The surface this binder covers is mostly helical, with a methionine-rich hydrophobic patch and a stretch where a proline lies among basic side chains. It belongs to a bacterial SCP-2 sterol transfer family protein, and the binder is an 89-residue minibinder. Nothing here rests on measurement: every structure and every outcome is computed.

Target sequence: MTELFSPEWMQAYAQQWNTEPELTEALGKIHFSSVIGYGFEDESEPRGVISIVNGQVTYAGTYNSQKLNWDLRADSHHWQQWLTNGLNMMGVSMAYMTRKLQFRVGDYLAMIKDPRMAGPFIKSFTVMSRV

Starting binder sequence: DKLLRGVLEFVEAYREFLARGPDLEEAEMALRNAEDMLSGLEQDYAAVKRGEAEPEVPEEIVDDAYREMKRELDELIAEYEEAVRRRRQ

A model of the two together, with the target as the first chain:
Amino acid sequence: MTELFSPEWMQAYAQQWNTEPELTEALGKIHFSSVIGYGFEDESEPRGVISIVNGQVTYAGTYNSQKLNWDLRADSHHWQQWLTNGLNMMGVSMAYMTRKLQFRVGDYLAMIKDPRMAGPFIKSFTVMSRV
Amino acid sequence: DKLLRGVLEFVEAYREFLARGPDLEEAEMALRNAEDMLSGLEQDYAAVKRGEAEPEVPEEIVDDAYREMKRELDELIAEYEEAVRRRRQ
């Protein structure tokens, strides 16, 4: 239906994100604000970007040279696999340790070590599967 | 084994977090994260035993790694369950 990380996909993702209390309320409590890019391993730039202010997505669309706090990359078949089968805490750890999920920007270990960020991060993948 | 190292790093990080004196909400979040990690481990291991997943290493080593990871996660979860209980009164 919609192409992964297209502007239309990113807007739908933002809508799902903003209706999920485990993202908006949890991240709001720690005043999480960030800019996250999503894309593929073989491309120099991410395809889509979300901007988050206090746990809520305020921009979702095309990468437009934004300064990224996070830049997440994987092969398209890995993204599809995770969106179809789901991804829990163990799955994300495995994807990272085997380099299937790559952080071109952002420190995975720092994120996973903070329970207040790790939980919502994992939930964001569940929300992706709803798009 | 990269998976074992990842789990042990997770457990160490969460023990350090507990030592910092988290409040009830933070402790509950950490507990849920640890439970999710264990649940994922159980699912992956079960899939290997059913032959639905191909292990990276011989089955005997898979069994040994699983037991160590499960032991560490069980201990961490027990520590956080106690921490949550104390904070709830």
């Amino acid at each position: 239906m919609t192409e992964l990380f297209s502007p239309e996909w990113m807007q739908a993702y933002a809508q799902q994100w903003n209706t999920e209390p485990e993202l908006t309320e949890a991240l709001g409590k720690i005043h999480f604000s960030s800019v996250i890019g999503y894309g593929f391993e073989d491309e120099s730039e991410p395809r889509g970007v979300i901007s988050i202010v206090n746990g809520q997505v305020t921009y979702a669309g095309t990468y437009n040279s934004q300064k990224l706090n996070w830049d997440l990359r994987a092969d398209s078949h890995h993204w599809q696999q995770w969106l179809t089968n789901g991804l829990n805490m163990m799955g994300v750890s495995m994807a990272y340790m085997t380099r299937k999920l790559q952080f071109r920007v952002g420190d995975y270990l720092a994120m996973i070590k903070d329970p207040r960020m790790a939980g919502p991060f994992i939930k964001s993948f569940t929300v992706m599967s709803r798009v | 084994d990269k998976l074992l190292r990842g789990v042990l790093e997770f457990v160490e990080a969460y023990r350090e977090f507990l030592a910092r004196g988290p409040d009830l909400e933070e402790a509950e979040m950490a507990l849920r994260n640890a439970e999710d990690m264990l649940s994922g481990l159980e699912q992956d291991y079960a899939a290997v035993k059913r032959g639905e997943a191909e292990p990276e290493v011989p089955e005997e080593i898979v069994d040994d790694a699983y037991r160590e990871m499960k032991r560490e996660l069980d201990e961490l979860i027990a520590e956080y369950e106690e921490a949550v209980r104390r904070r709830r009164q």

In the starting model, the binder's first helix runs from target Met97, Met94 and Met90 past Met89 to Lys113 and Pro115. Its second helix returns from target Lys29 and Arg116 toward Met89 and Met90. Each design is compared with the template, meaning the best design so far, and every substitution is in the binder.

With Tyr14Val, the binder is predicted to hold the target far more loosely. In the template, this first-helix tyrosine lies against target Lys113 and Pro115 and hydrogen-bonds to the backbone of target Ile112. With valine, no reliable placement of the binder emerges. A short, branched side chain offers neither the ring nor the hydroxyl, which probably explains the loss.

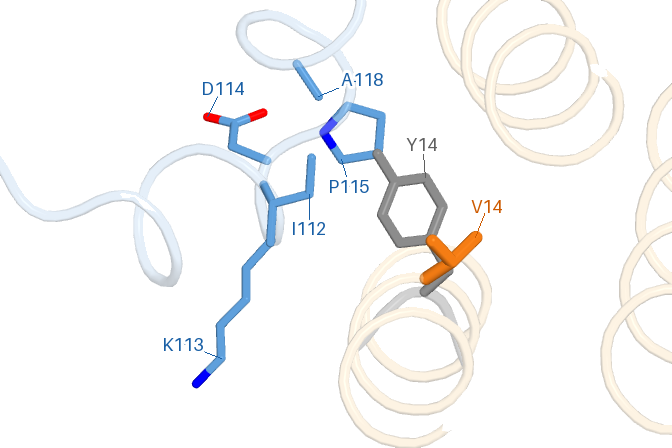
Tyr14Val, with the old side chain in gray, the new one in orange, and target Ile112, Lys113, Asp114, Pro115 and Ala118 in blue. Each close-up shows one of several predicted models, with close polar atoms joined by dashes; some don't hold up in repeat predictions, and the text doesn't count them.

Consider Asn33Gln, in the second helix: predicted affinity falls relative to the template. Glutamine keeps the asparagine's contact with target Met89, reaches target Gly119 and hydrogen-bonds to the backbone of target Pro115. Other contacts appear too, but binder Tyr14 loses its bond to target Ile112, and binder Asp36 no longer rests against target Met89. The longer side chain may gain its reach at its neighbors' expense.

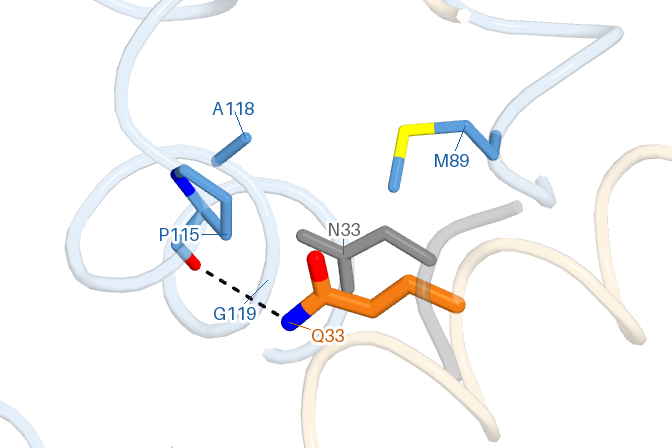
Asn33Gln beside target Met89, Pro115, Ala118 and Gly119.

Glu54Asp against the template is roughly a tie in predicted binding. Neither acid makes a lasting contact with the target from this loop position, so shortening the side chain while keeping its charge seems to matter little. The template keeps glutamate.

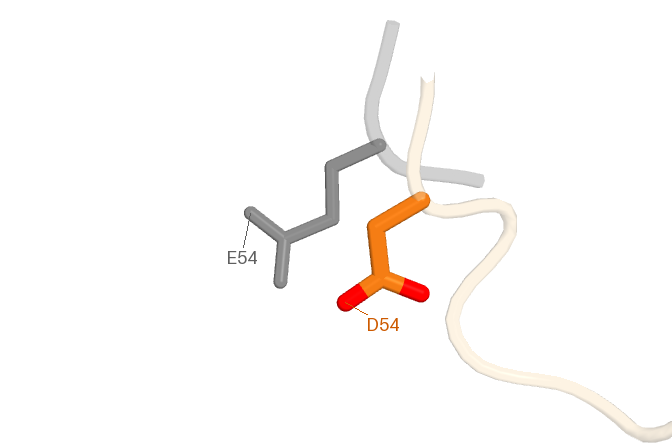
Glu54Asp, with no target residue near enough to draw.

Within the first helix, Phe10Trp increases the binder's predicted affinity. Phenylalanine touches target Met89, whereas the larger indole spans both Met89 and Ile112, and binder Asp44 also comes to rest on target Met94. Fuller coverage of this hydrophobic surface is the likely benefit. This design becomes the template.

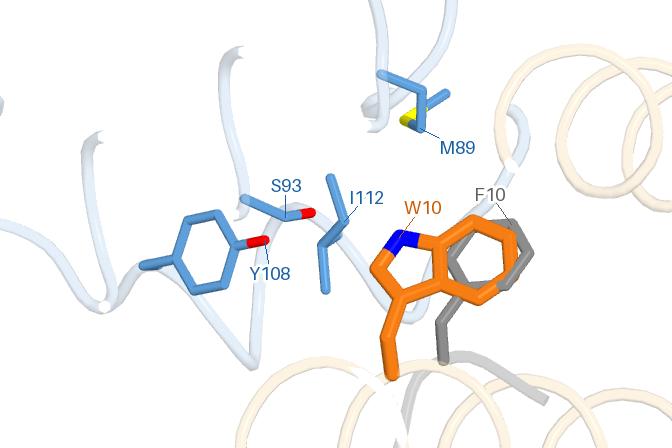
Phe10Trp among target Met89, Ser93, Tyr108 and Ile112.

What Met37Ile produces is far weaker predicted binding. The methionine extends from the second helix onto target Met89 and Met90, and the isoleucine design cannot be positioned with confidence. Both residues are hydrophobic, so I suspect shape: a flexible, unbranched chain can settle against other methionines in ways that a shorter, beta-branched one cannot.

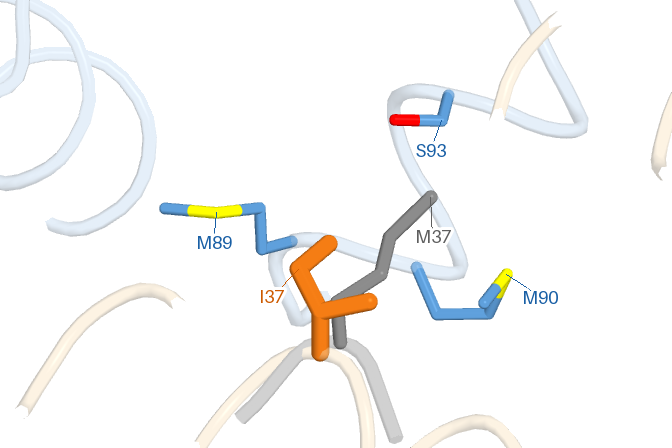
Met37Ile facing target Met89, Met90 and Ser93.

With Leu41Tyr, the binder is expected to bind about as well as the template. Tyrosine meets target Met90 from the second helix, just as leucine does. Binder Trp10 gains a hydrogen bond to the backbone of target Ile112, while binder Asp44 leaves target Met94. There is apparently room for a ring but no net benefit, and leucine stays.

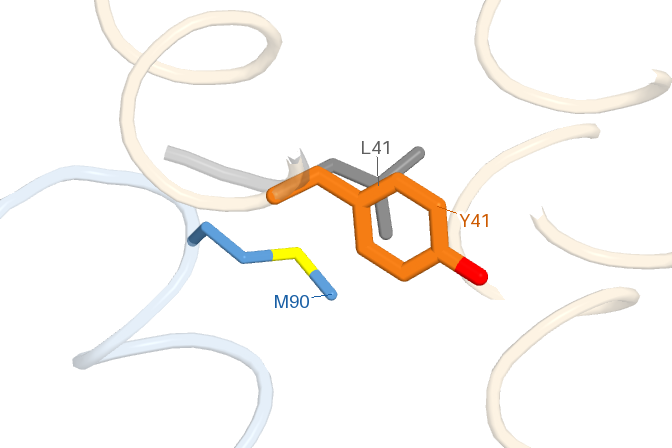
Leu41Tyr next to target Met90.

Now take Leu41Ile, which lowers modelled affinity relative to the template. Isoleucine still touches target Met90, but binder Val7 loses its contact with that methionine, and binder Asp44 moves onto it from target Met94. Since leucine and tyrosine both serve here, the trouble may be branching close to the backbone, which alters local packing and suits a helix less well.

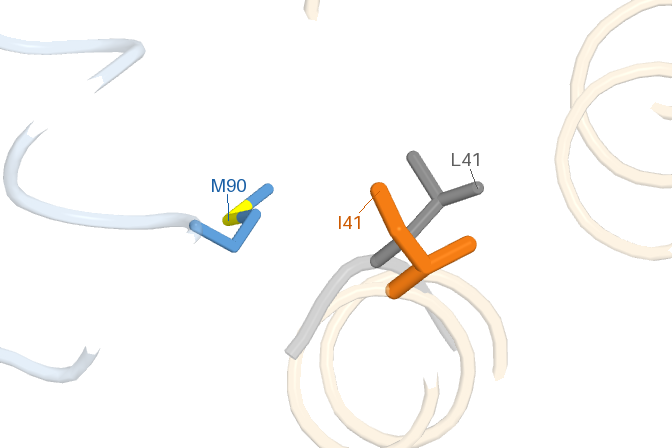
Leu41Ile next to target Met90.

Between Asp36Lys and the template, the predicted advantage goes to the template by a wide margin. This second-helix aspartate sits against target Met89 and hydrogen-bonds to its backbone, and the lysine design yields no trustworthy arrangement of the complex. A carboxylate can accept a hydrogen bond from a backbone amide and lysine's amino group cannot, so an anchor has probably been removed.

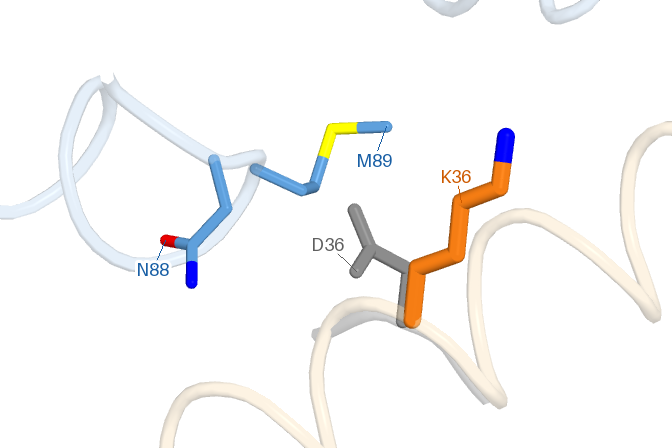
Asp36Lys beside target Asn88 and Met89.

In a binder loop, Val62Thr increases predicted affinity. Neither residue steadily touches the target. Elsewhere, binder Leu3 gains contact with target Met97, and binder Trp10 hydrogen-bonds to the backbone of target Ile112. Against that, binder Val7 and Asp44 leave the methionine patch, and binder Glu26 loses its salt bridge to target Arg116. These mixed changes do not clearly explain the gain. Thr62 joins Trp10 in the template.

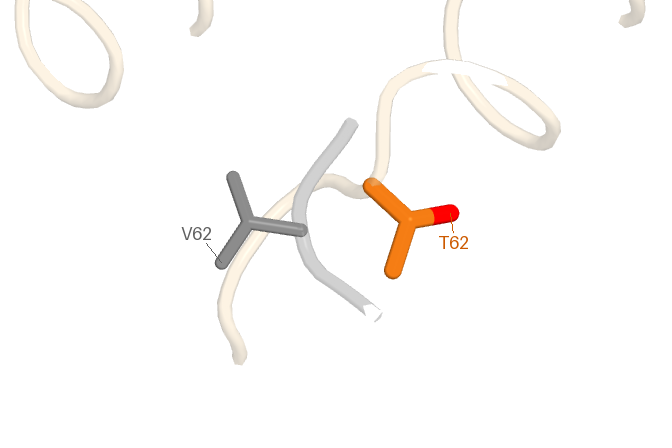
Val62Thr, with no target residue close enough to appear.

Tyr14Phe results in weaker predicted binding. The ring still lies against target Lys113 and Pro115, but without the hydroxyl it cannot bond to the backbone of target Ile112. Binder Asn33 also loses a hydrogen bond to the backbone of target Pro115. The penalty is milder than valine's on the earlier template, suggesting that ring and hydroxyl each contribute.

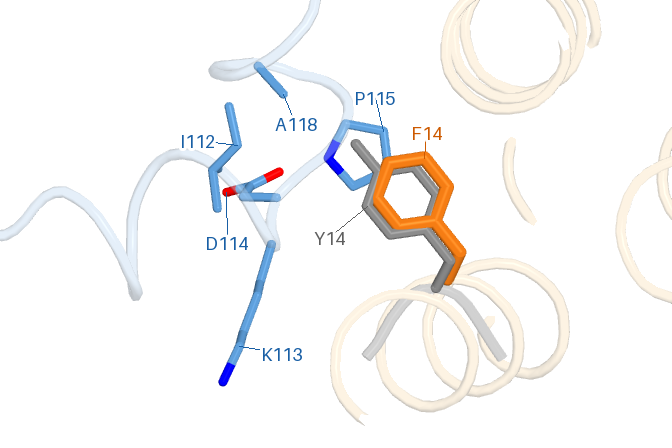
Tyr14Phe alongside target Ile112, Lys113 and Pro115.

With Gly40Ala, the modelled hold on the target is much looser. This second-helix glycine only grazes target Asn88 and Met90, and alanine presses against both. New contacts form at binder Pro55 and Pro58, but the first helix gives up Leu3's contact with target Met97, Trp10's bond to target Ile112 and Phe17's contact with target Arg116. The added methyl may act as a wedge where the proteins need to approach closely.

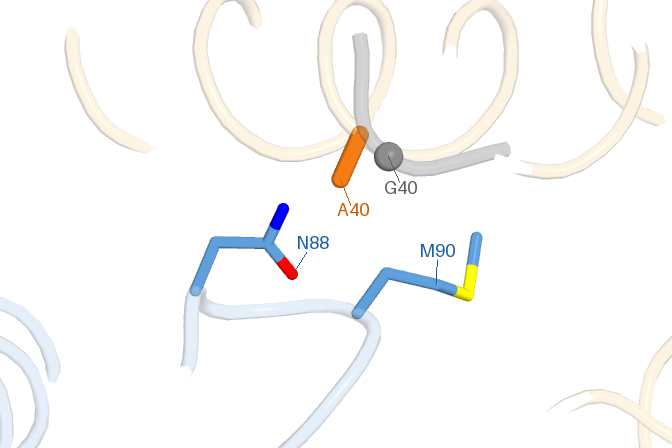
Gly40Ala opposite target Asn88 and Met90.

Consider Trp10Glu: computed affinity drops far below the template's. Glutamate hydrogen-bonds to target Ser93 and still touches target Ile112, but it lacks the indole's contact with target Met89 and its bond to the Ile112 backbone. Binder Tyr14 also lets go of target Ile112 and Lys113 and meets Met89 instead. Placing a charge against this hydrophobic surface probably costs more than the new hydrogen bond repays.

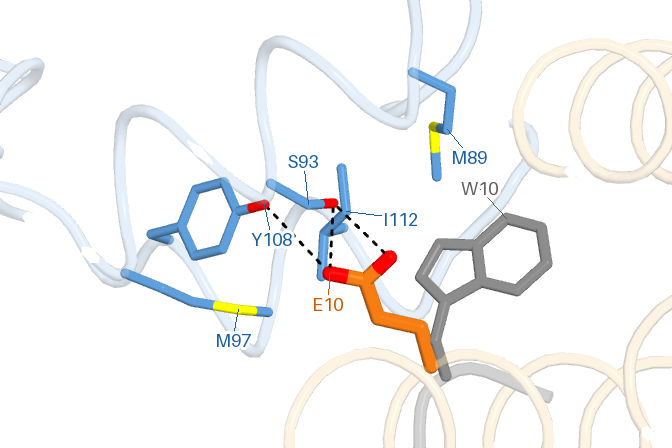
Trp10Glu among target Met89, Ser93, Met97, Tyr108 and Ile112.

Set Glu56Leu against the template, and predicted binding favors the template. This loop glutamate forms a salt bridge with target Lys100, bonds to that residue through its own backbone, and hydrogen-bonds to target His78. Leucine trades all this for packing against target Trp82 and Asn85, while binder Leu3 leaves target Met97 and binder Trp10 loses its hydrogen bond. The polar interactions seem the more valuable.

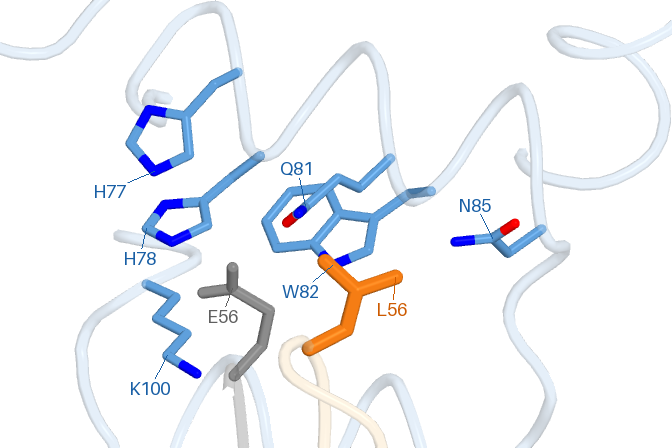
Glu56Leu near target His78, Trp82, Asn85 and Lys100.

Back in the first helix, the reversion Trp10Phe decreases predicted affinity. Phenylalanine retains target Met89 but neither touches target Ile112 nor has an NH to offer its backbone. Binder Glu26 regains its salt bridge to target Arg116, although binder Phe17 loses touch with that arginine. Tryptophan is thus preferred both with and without Thr62 in the binder.

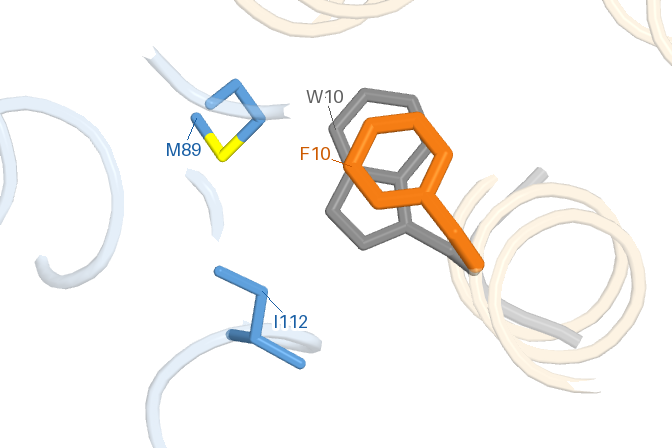
Trp10Phe beside target Met89 and Ile112.

What Glu56Phe brings is weaker modelled binding. The ring rests on target Trp82, and the glutamate's links to target His78 and Lys100 disappear. Binder Pro55 picks up a backbone hydrogen bond to Lys100, but binder Asn33 loses its bond to target Pro115. As with leucine, hydrophobic contact appears a poor exchange for an acid facing a lysine.

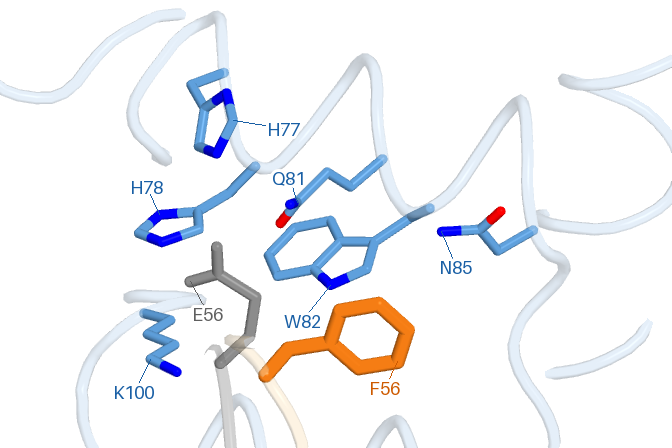
Glu56Phe near target His78, Trp82, Asn85 and Lys100.

With Glu25Ser, the binder is predicted to grip the target more tightly. Near the start of the second helix, a salt bridge to target Lys29 becomes a hydrogen bond. Farther off, binder Glu56 gains contact with target Thr98 and binder Glu60 with target Met97, while binder Tyr14 loses its bond to target Ile112. The smaller residue may let the binder settle a little differently, though the contacts leave the cause uncertain. Ser25 is carried forward.

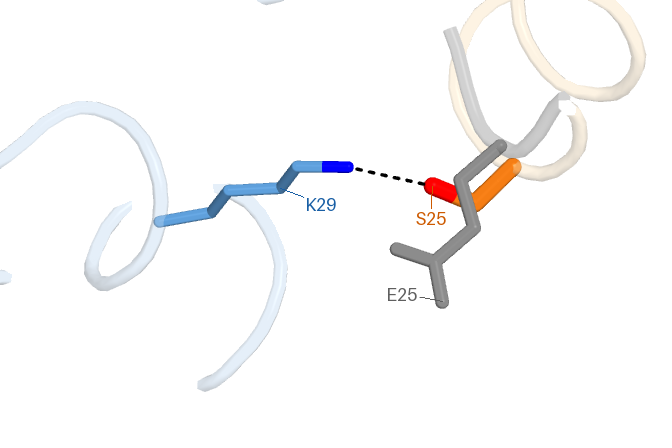
Glu25Ser facing target Lys29.

Take Glu35Gln, which leaves expected affinity about level with the template's. Although the position lies in the second helix, neither glutamate nor glutamine engages the target steadily. Its charge appears unimportant to the interface, and the substitution is not kept.

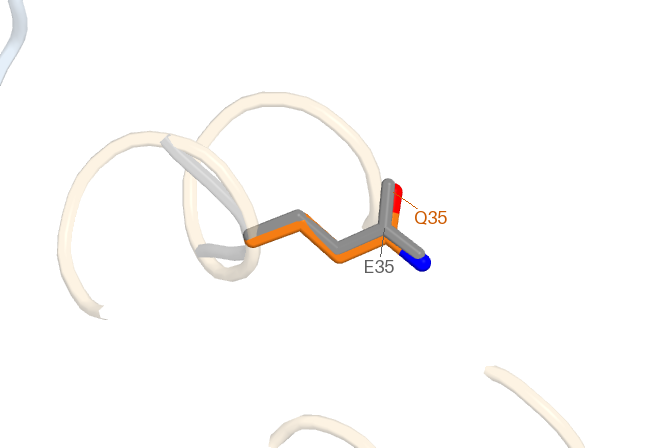
Glu35Gln, with no target residue within drawing range.

In Trp10Gln versus the template, the template has the better predicted binding. Glutamine preserves both the contact with target Ile112 and the hydrogen bond to its backbone, but it misses target Met89, and binder Tyr14 slips off target Lys113. Phenylalanine reaches only Met89 and glutamine only Ile112, so tryptophan's advantage plausibly lies in doing both jobs.

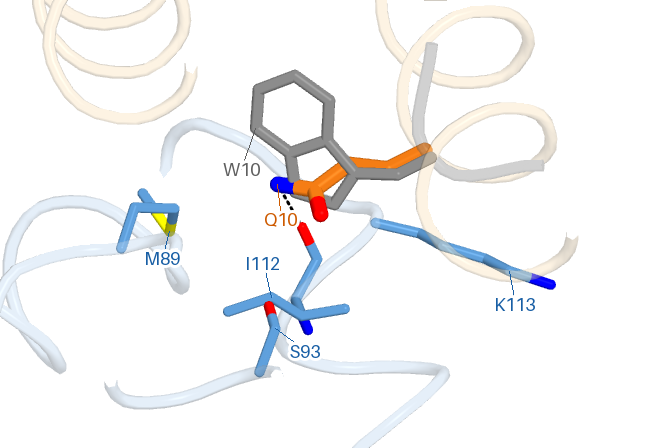
Trp10Gln among target Met89, Ser93, Ile112 and Lys113.

Within the first helix, Phe17Gln sharply decreases predicted affinity. Phenylalanine covers target Pro115 and Arg116, whereas glutamine touches only the proline, and the binder shifts on the target. Binder Val7 and Tyr14 gain contacts, but binder Lys2 leaves target Met97, binder Glu9 loses a salt bridge to target Lys113, and binder Trp10 loses its bond to target Ile112. A flat ring against proline and arginine probably helps seat the whole helix.

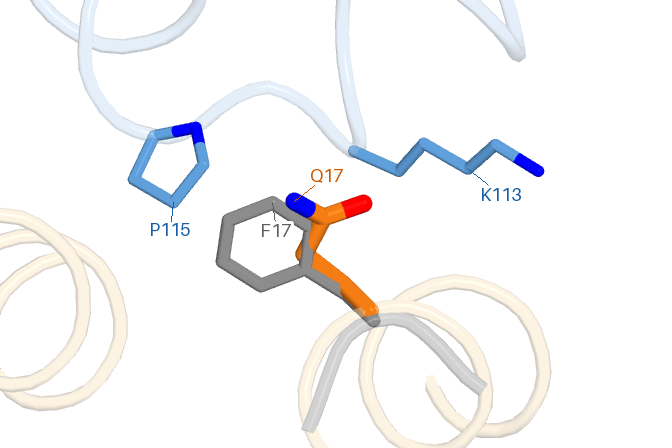
Phe17Gln beside target Lys113 and Pro115, with the old binder superimposed on the new pose.

The best design overall is Phe10Trp/Glu25Ser/Val62Thr. It is predicted to bind far better than the starting binder, and its interface is modelled with confidence.

Final binder sequence: DKLLRGVLEWVEAYREFLARGPDLSEAEMALRNAEDMLSGLEQDYAAVKRGEAEPEVPEEITDDAYREMKRELDELIAEYEEAVRRRRQ

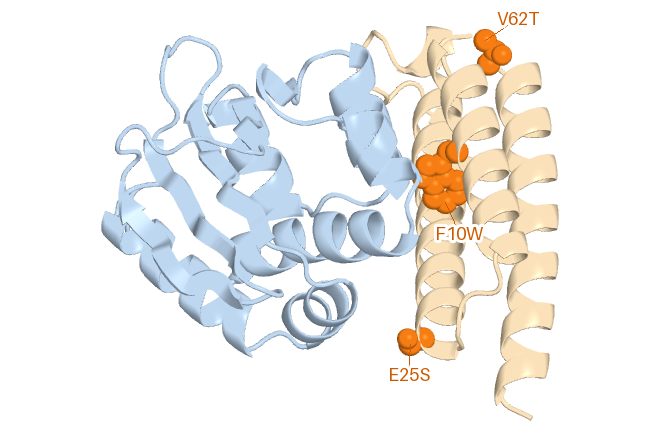
The whole final complex, with the target in pale blue, the binder in pale orange and the side chains of Phe10Trp/Glu25Ser/Val62Thr as orange spheres.

For this target, the predictions favor an aromatic face on the binder's first helix. That means tryptophan at position 10 to span target Met89 and Ile112 and bond to the backbone, tyrosine at 14 against target Lys113 and Pro115, and phenylalanine at 17 over target Pro115 and Arg116. On the second helix, around target Met89 and Met90, they favor asparagine at 33, aspartate at 36 for the backbone hydrogen bond, flexible methionine at 37, glycine at 40, and leucine or tyrosine at 41. Toward the edges they prefer polar residues: serine at 25 for target Lys29, glutamate at 56 for target Lys100, and threonine at 62, whose benefit seems indirect.

The same predictions argue against beta-branched replacements at binder positions 14, 37 and 41, an acid at 10, lysine at 36, extra bulk at 33 or 40, a hydrophobic residue at 56, and giving up any of the aromatic rings at 10, 14 and 17.